The target is ribonuclease Trv from Hypocrea rufa.

Target sequence: ASKTCPSNTPLSCHNTTVVQDTCCFIPSGQLLQTQFWDTDPSTGPSDSWTIHGLWPDNCDGSFPQTCDASRAYTNITDILTAMGADDTLQYMQTYWKDYQGNDESFWEHEWGKHGTCITTLDPGCYDDYVPTEEAADFFSKTVSLFKTLPTYQWLADAGITPDGSKSYALDDIQSALSQQHGAEVTLGCDGKTLNEVWYHFNVKGSLQDGQFVAAEPDGAKSTCPDDVYYDPKK

Starting minibinder sequence: RKATETEKILLKELRDLQEAFRERFPGLRLPRYRSYASPSDAEYENDPEFRRYVARNFEIKEILPLNR

Predicted structure:
């Protein structure tokens, strides 16, 4: 099981001194929960965004990648089953979709490239470590955080629904989501079509049991033009 | 942070590239990741025009750190 963390850990990216124990503090401490809206081909339910990933960015907006090739696991489906994360796996099969249909390869990419860079998931941070349990923790946290970020509903509550007959001002989309999240979001487009959203957090504690706090983006800006299409899924 | 003028130029180029790709290769998609296999039509893997679109797409995304 992962290490229990004290309640007085500093908020990531807000420490005043270098933190040596990275089992309860994430040095690449701007965590991004990221989502796709895919319409061509469409993925997932017609009234839901889908998971892209959970990424540890550095506090200056750069990011590490592929931090431990020895833990770039394959066969994520078997890992989640073996670790007793069947509910997480079942959810991912609906809501964590690759638009070319290679869902498991996509999950392996996200873990290997991004998950291995989250230091609180290092095996040394676990009491009685069971091989691959940290990957199950990564996927379970990504899913649980996604469930708190219902992008479709937040846009719909602001009168922004998928509608092929009109465009939306990017600022209206930004306002709708930032009002709910508590910080600016990063919006991505495929051409002129809304396709991606990134929610930024800082963390007090570990990935596994820390407090996630909405944060302003330190890195890349929205890639969308001032007016965008929000297309229905087919 | 605010996008620089160079970043705005590259973002416009990326958008234009993506629109042109859709017109030129209807039914195909630019791959999202270099690092894993995607189902692609094998007849296009050696097409030099297709490869130029893919190469420029990733080149821009590396400069704009969008290759995630």
């Amino acid at each position: 099981a992962s290490k229990t963390c004290p309640s007085n850990t500093p908020l990531s990216c807000h420490n005043t001194t270098v933190v040596q124990d990275t089992c309860c503090f994430i040095p690449s401490g701007q965590l991004l929960q990221t989502q796709f809206w895919d319409t061509d081909p469409s993925t997932g339910p017609s009234d839901s965004w889908t998971i892209h990933g959970l990424w540890p960015d550095n506090c200056d907006g750069s990011f590490p990648q592929t931090c431990d090739a020895s833990r770039a696991y394959t066969n994520i489906t078997d890992i989640l089953t073996a670790m007793g994360a069947d509910d997480t796996l079942q959810y991912m099969q609906t809501y964590w979709k690759d638009y070319q249909g290679n869902d498991e390869s996509f999950w392996e990419h996200e873990w290997g490239k991004h998950g291995t860079c989250i230091t609180t998931l290092d095996p040394g941070c676990y009491d009685d470590y069971v091989p691959t349990e940290e990957a199950a923790d990564f996927f379970s946290k990504t899913v649980s955080l996604f469930k708190t970020l219902p992008t479709y509903q937040w846009l719909a509550d602001a009168g922004i629904t998928p509608d092929g007959s009109k465009s939306y001002a990017l600022d209206d989309i930004q306002s709708a989501l930032s009002q709910q999240h508590g910080a600016e979001v990063t919006l991505g487009c495929d051409g002129k079509t809304l396709n991606e959203v990134w929610y930024h957090f800082n963390v007090k504690g570990s990935l596994q049991d820390g407090q996630f706090v909405a944060a302003e983006p330190d890195g890349a800006k929205s890639t969308c033009p001032d007016d965008v299409y929000y297309d229905p899924k087919k | 942070r605010k996008a620089t003028e160079t970043e705005k130029i590259l973002l416009k180029e990326l958008r234009d590239l993506q629109e042109a790709f859709r017109e030129r290769f209807p039914g195909l998609r630019l791959p999202r990741y270099r690092s894993y296999a995607s189902p692609s039509d094998a007849e296009y893997e050696n097409d030099p025009e297709f490869r130029r679109y893919v190469a420029r797409n990733f080149e821009i995304k590396e400069i704009l750190p969008l290759n995630r």

All structures and changes in binding described here are computational predictions, and none has been checked by experiment.

The first design combines L11H and R15T in the binder's first helix and probably diminishes predicted binding, so the starting sequence remains the parent. His11 lies against target Thr223, as the leucine does. Thr15 still meets target Gly191 but lacks the arginine's contact with Pro225 and its hydrogen bond to the Thr223 backbone. Threonine may be too short to span this target loop.

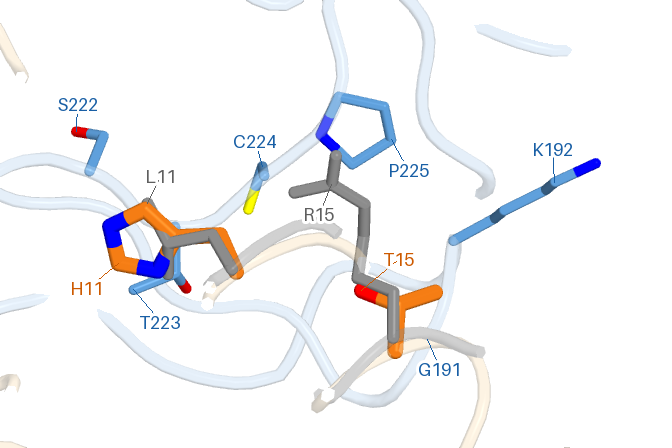
R15T and L11H beside target Gly191, Thr223 and Pro225, with old side chains in gray, new ones in orange and target residues in blue. Here and below, any dashes link polar atoms that lie close in one sampled model; a bond that most other predictions lack is treated as absent in the text.

With the loop substitutions R1M and Y36M, the modelled interaction gets much stronger, and this design becomes the parent. Where binder Tyr36 touches only His109 of the target, Met36 rests against Ser105, Phe106 and His109, suggesting that a flexible nonpolar chain fits this helical surface better. Binder Met1 stays against target Lys221 without the earlier backbone hydrogen bond, while binder Glu7 gains a salt bridge to that lysine. Either substitution could account for the gain.

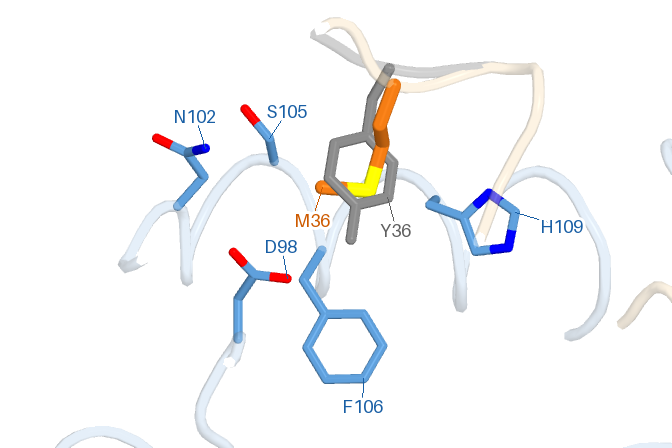
Y36M with target Asp98, Asn102, Ser105, Phe106 and His109.

A design carrying Q18W and S38L comes out far behind in the prediction and is dropped. In the parent, binder Gln18, in the first helix, hydrogen-bonds to the backbone of target Gly191, and binder Ser38, in a loop, to target Gln100. The variant cannot be placed reliably on the target, so its contacts are unknown. Putting larger, hydrophobic side chains at these polar sites is a plausible cause.

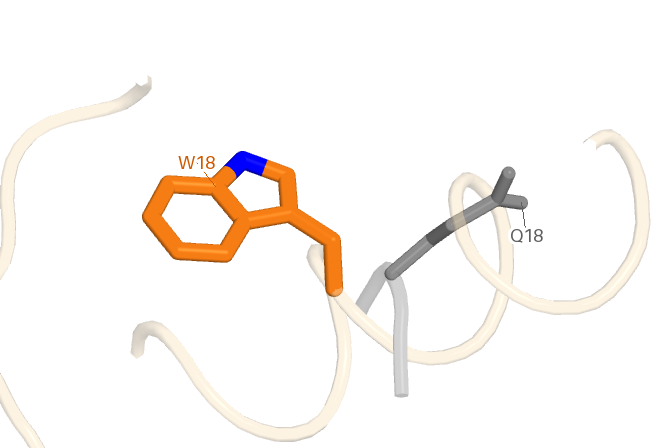
Q18W, with the parent binder superimposed on the variant's pose and no target residue near enough to be drawn.

The pair A3W and R15F is disfavored by the calculation, leaving the parent unchanged. In the binder's N-terminal loop, Trp3 makes fuller contact with target Lys221 than alanine does and hydrogen-bonds to the Ser222 backbone. Binder Phe15 meets target Gly191 and Thr223, but gives up Cys224, Pro225 and the hydrogen bond to the Thr223 backbone, which a phenyl ring cannot donate. Binder Gln18 and Glu19 also lose their bonds to the target backbone. These losses along the helix appear to outweigh the new contacts elsewhere.

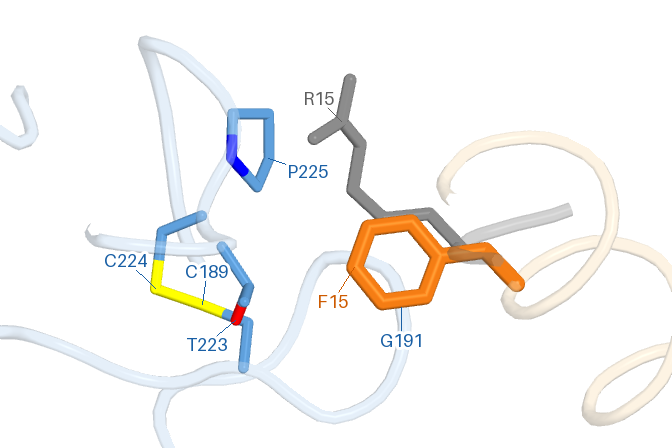
R15F with target Cys189, Gly191, Thr223, Cys224 and Pro225.

Introducing R15L with Y33D is expected to reduce affinity sharply, and neither is kept. No dependable model of this complex emerges, so only the parent's contacts offer an explanation. Leucine cannot reproduce the hydrogen bond from binder Arg15 to target Thr223. Aspartate removes the ring of binder loop residue Tyr33, which lies against target Phe106 and His109 and hydrogen-bonds to His52. Both losses may contribute.

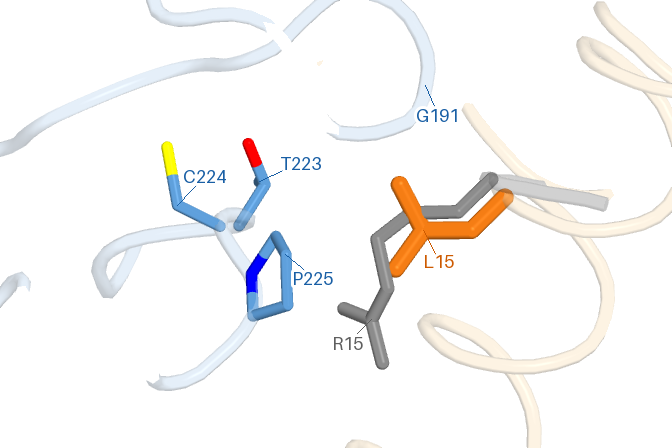
R15L with target Gly191, Thr223, Cys224 and Pro225.

The modelled interaction gets weaker with R22H and M36L, and the parent is retained. Binder Arg22, in the first helix, forms salt bridges with target Asp40 and Asp190, whereas the shorter, mostly neutral histidine only grazes Asp190. Binder Leu36 contacts the same target residues as methionine. The missing salt bridges are therefore the likelier cause, although binder Glu19 also loses its hold on target Gly191 and Lys192.

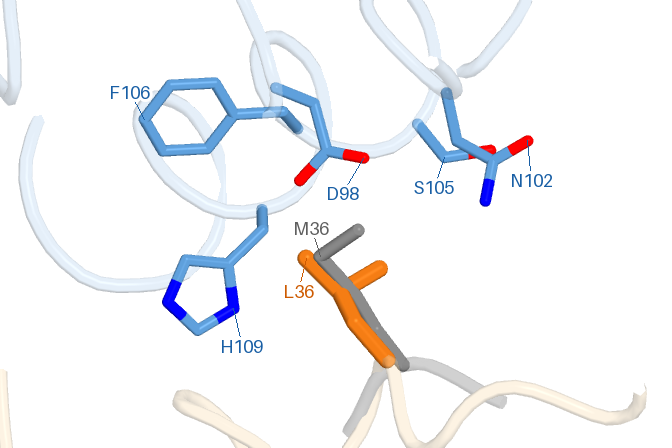
M36L with target Asp98, Asn102, Ser105, Phe106 and His109.

On its own, P65G is predicted to boost binding, and it is carried forward. In the binder's C-terminal loop, Pro65 makes only marginal contact with target Phe63 and Ala220, and Gly65 is just as marginal against these and Trp198. The contacts do not explain the gain. Glycine's greater backbone freedom may let the neighboring binder residues settle more easily against the target.

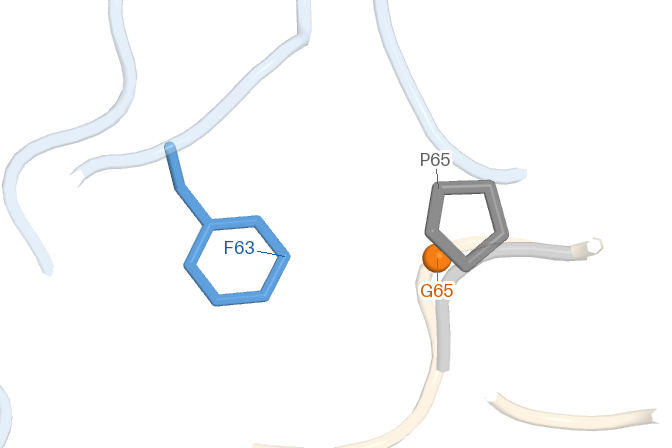
P65G beside target Phe63.

The design with L11A and S35Y comes out slightly ahead in the prediction and becomes the parent. Despite its small size, binder Ala11 keeps the contact with target Thr223, although binder Leu66 loses its own. At binder loop position 35, the serine's hydrogen bond to target His109 gives way to tyrosine packing against that residue. An aromatic neighbor may suit the histidine, but the two substitutions' effects cannot be separated.

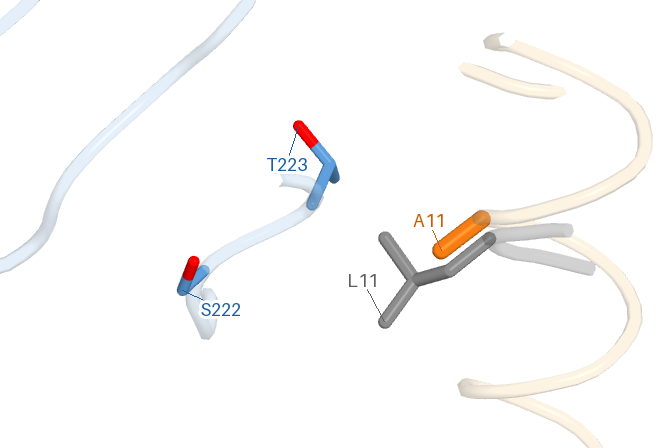
L11A beside target Ser222 and Thr223.

Together, M36Q and A37P leave predicted binding about the same and are not adopted. Binder Gln36 exchanges the methionine's contacts with target Ser105 and Phe106 for a hydrogen bond to Asp98. Next to it in the loop, Pro37 brushes target Gln100 and Asn102, where alanine has no consistent partner. The new polar contact may compensate for the lost packing.

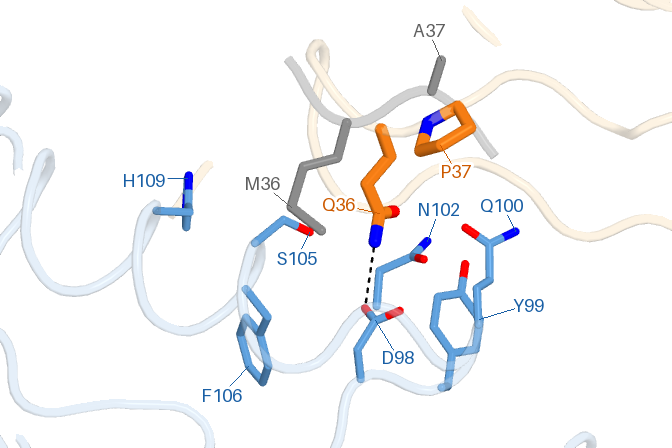
M36Q and A37P among target residues including Asp98, Gln100, Asn102, Ser105 and Phe106.

The calculation is essentially indifferent to K2A, so the parent stands. Both lysine and alanine at this binder loop position only skim target Lys221, which suggests that the side chain contributes little. Shifts elsewhere, including a lost contact between binder Met1 and that lysine, have no evident net effect.

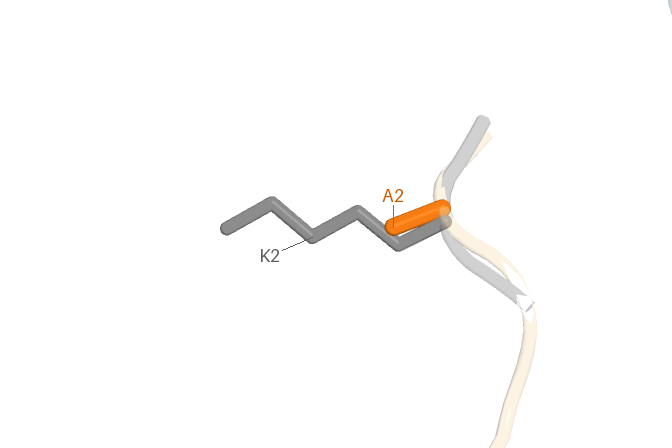
K2A, with no target residue near enough to be drawn.

For K2L, the expected affinity is again about that of the parent, which is kept. Leucine engages target Lys221 as faintly as the original lysine, so the hydrophobic side chain seems to find little to cover. New contacts from binder Gln18 to target Asp190 and from binder Ala37 to target Asn102 bring no apparent advantage.

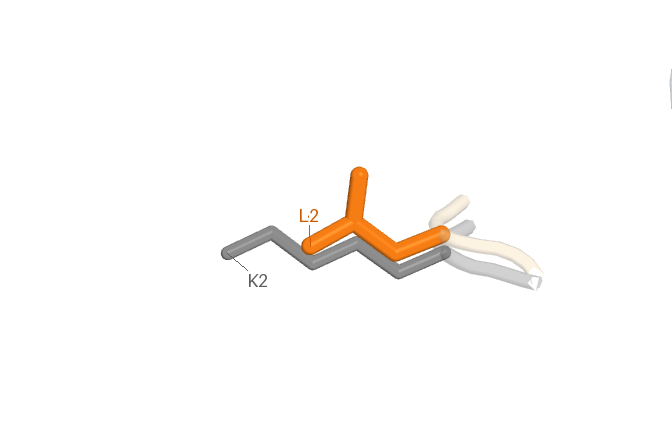
K2L, with no target residue within drawing range.

Combining K2Y with A11L is predicted to diminish binding, and the design is set aside. Binder Tyr2 grazes target Ala220 instead of Lys221, and the restored Leu11 touches target Thr223 as alanine does. The cost may lie elsewhere, since binder Met1 and Glu7 lose their interactions with target Lys221, and binder Arg15 parts from target Gly191. The result fits a preference for alanine at position 11, but the tyrosine could also be responsible.

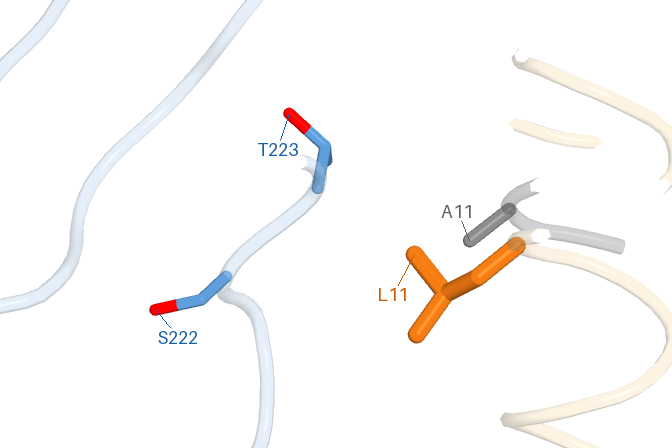
A11L beside target Ser222 and Thr223.

A design with the loop substitutions R32L and R68I comes out roughly level in the prediction and does not replace the parent. Binder Leu32 stays against target Phe36 and Tyr99 but loses the salt bridge to Asp38. Binder Ile68 makes only a backbone hydrogen bond to target Lys113, whereas the arginine contacts Trp55, Phe63, His114 and Trp198, pairs with Asp57 and bonds through its backbone to His109. Binder Arg29 also releases target Asp40. Binder Gln18 and Arg22 gain hydrogen bonds, but the contacts do not readily explain why so much loss is tolerated.

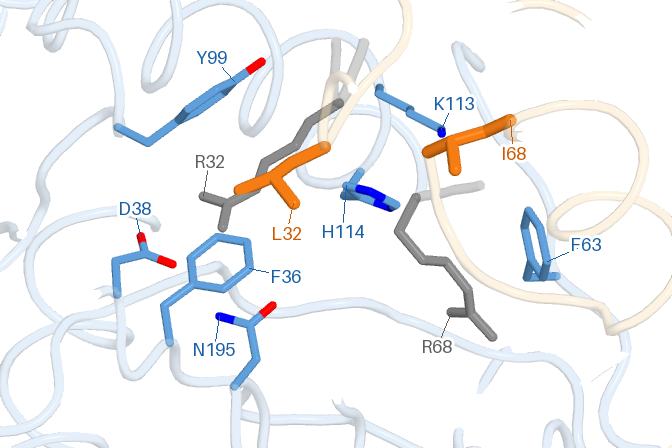
R68I and R32L among target residues including Phe36, Asp38, Phe63, Tyr99, Lys113 and His114.

With Q18E, the modelled interaction is about as strong as before, and the parent is retained. Binder Glu18 preserves the glutamine's hydrogen bond to the backbone of target Gly191 and comes against Asp190. The like charges might be expected to repel, and binder Arg22 loses its salt bridge to target Asp40, yet no net penalty appears.

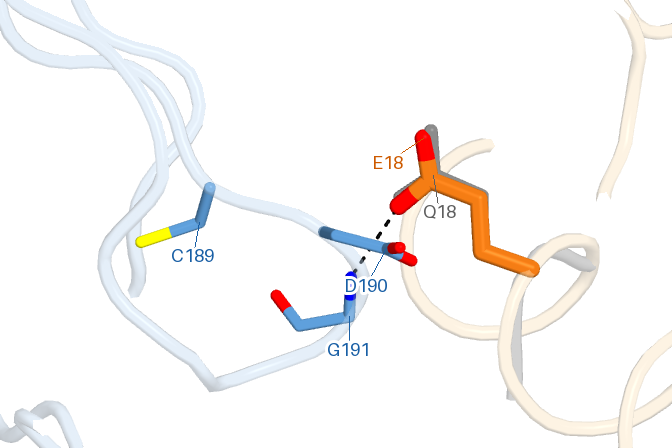
Q18E with target Cys189, Asp190 and Gly191.

The best design overall carries R1M, L11A, S35Y, Y36M and P65G. The calculation strongly favors it over the starting sequence, and its interface is modelled with confidence.

Final sequence: MKATETEKILAKELRDLQEAFRERFPGLRLPRYRYMASPSDAEYENDPEFRRYVARNFEIKEILGLNR

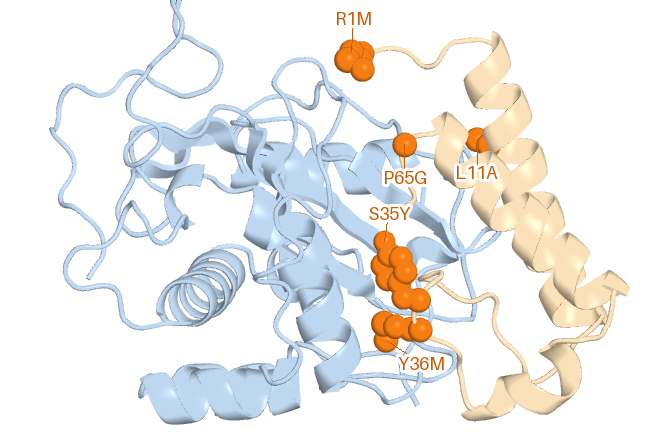
The whole final complex, with the target in pale blue, the binder in pale orange and side chains that differ from the start as orange spheres.

Against this target, the predictions favor a first helix with long, basic side chains: Arg15 to reach the backbone of target Thr223, and Arg22 to pair with target Asp40 and Asp190. On the same helix, Glu7 pairs with target Lys221, alanine suffices at position 11, and either glutamine or glutamate serves at 18. The target helix bearing Ser105, Phe106 and His109 is well matched by aromatic residues at binder positions 33 and 35 and a flexible one, such as methionine, at 36. Glycine is preferred to proline at binder position 65, the only gain traced to a single substitution. Binder position 2 accepts alanine or leucine, and the arginines at 32 and 68 can be replaced together despite their extensive contacts.

The predictions argue against replacing binder Arg15 or Arg22, putting aspartate in place of Tyr33, or placing bulky hydrophobic residues at 18 and 38, although each of these cautions rests on paired substitutions.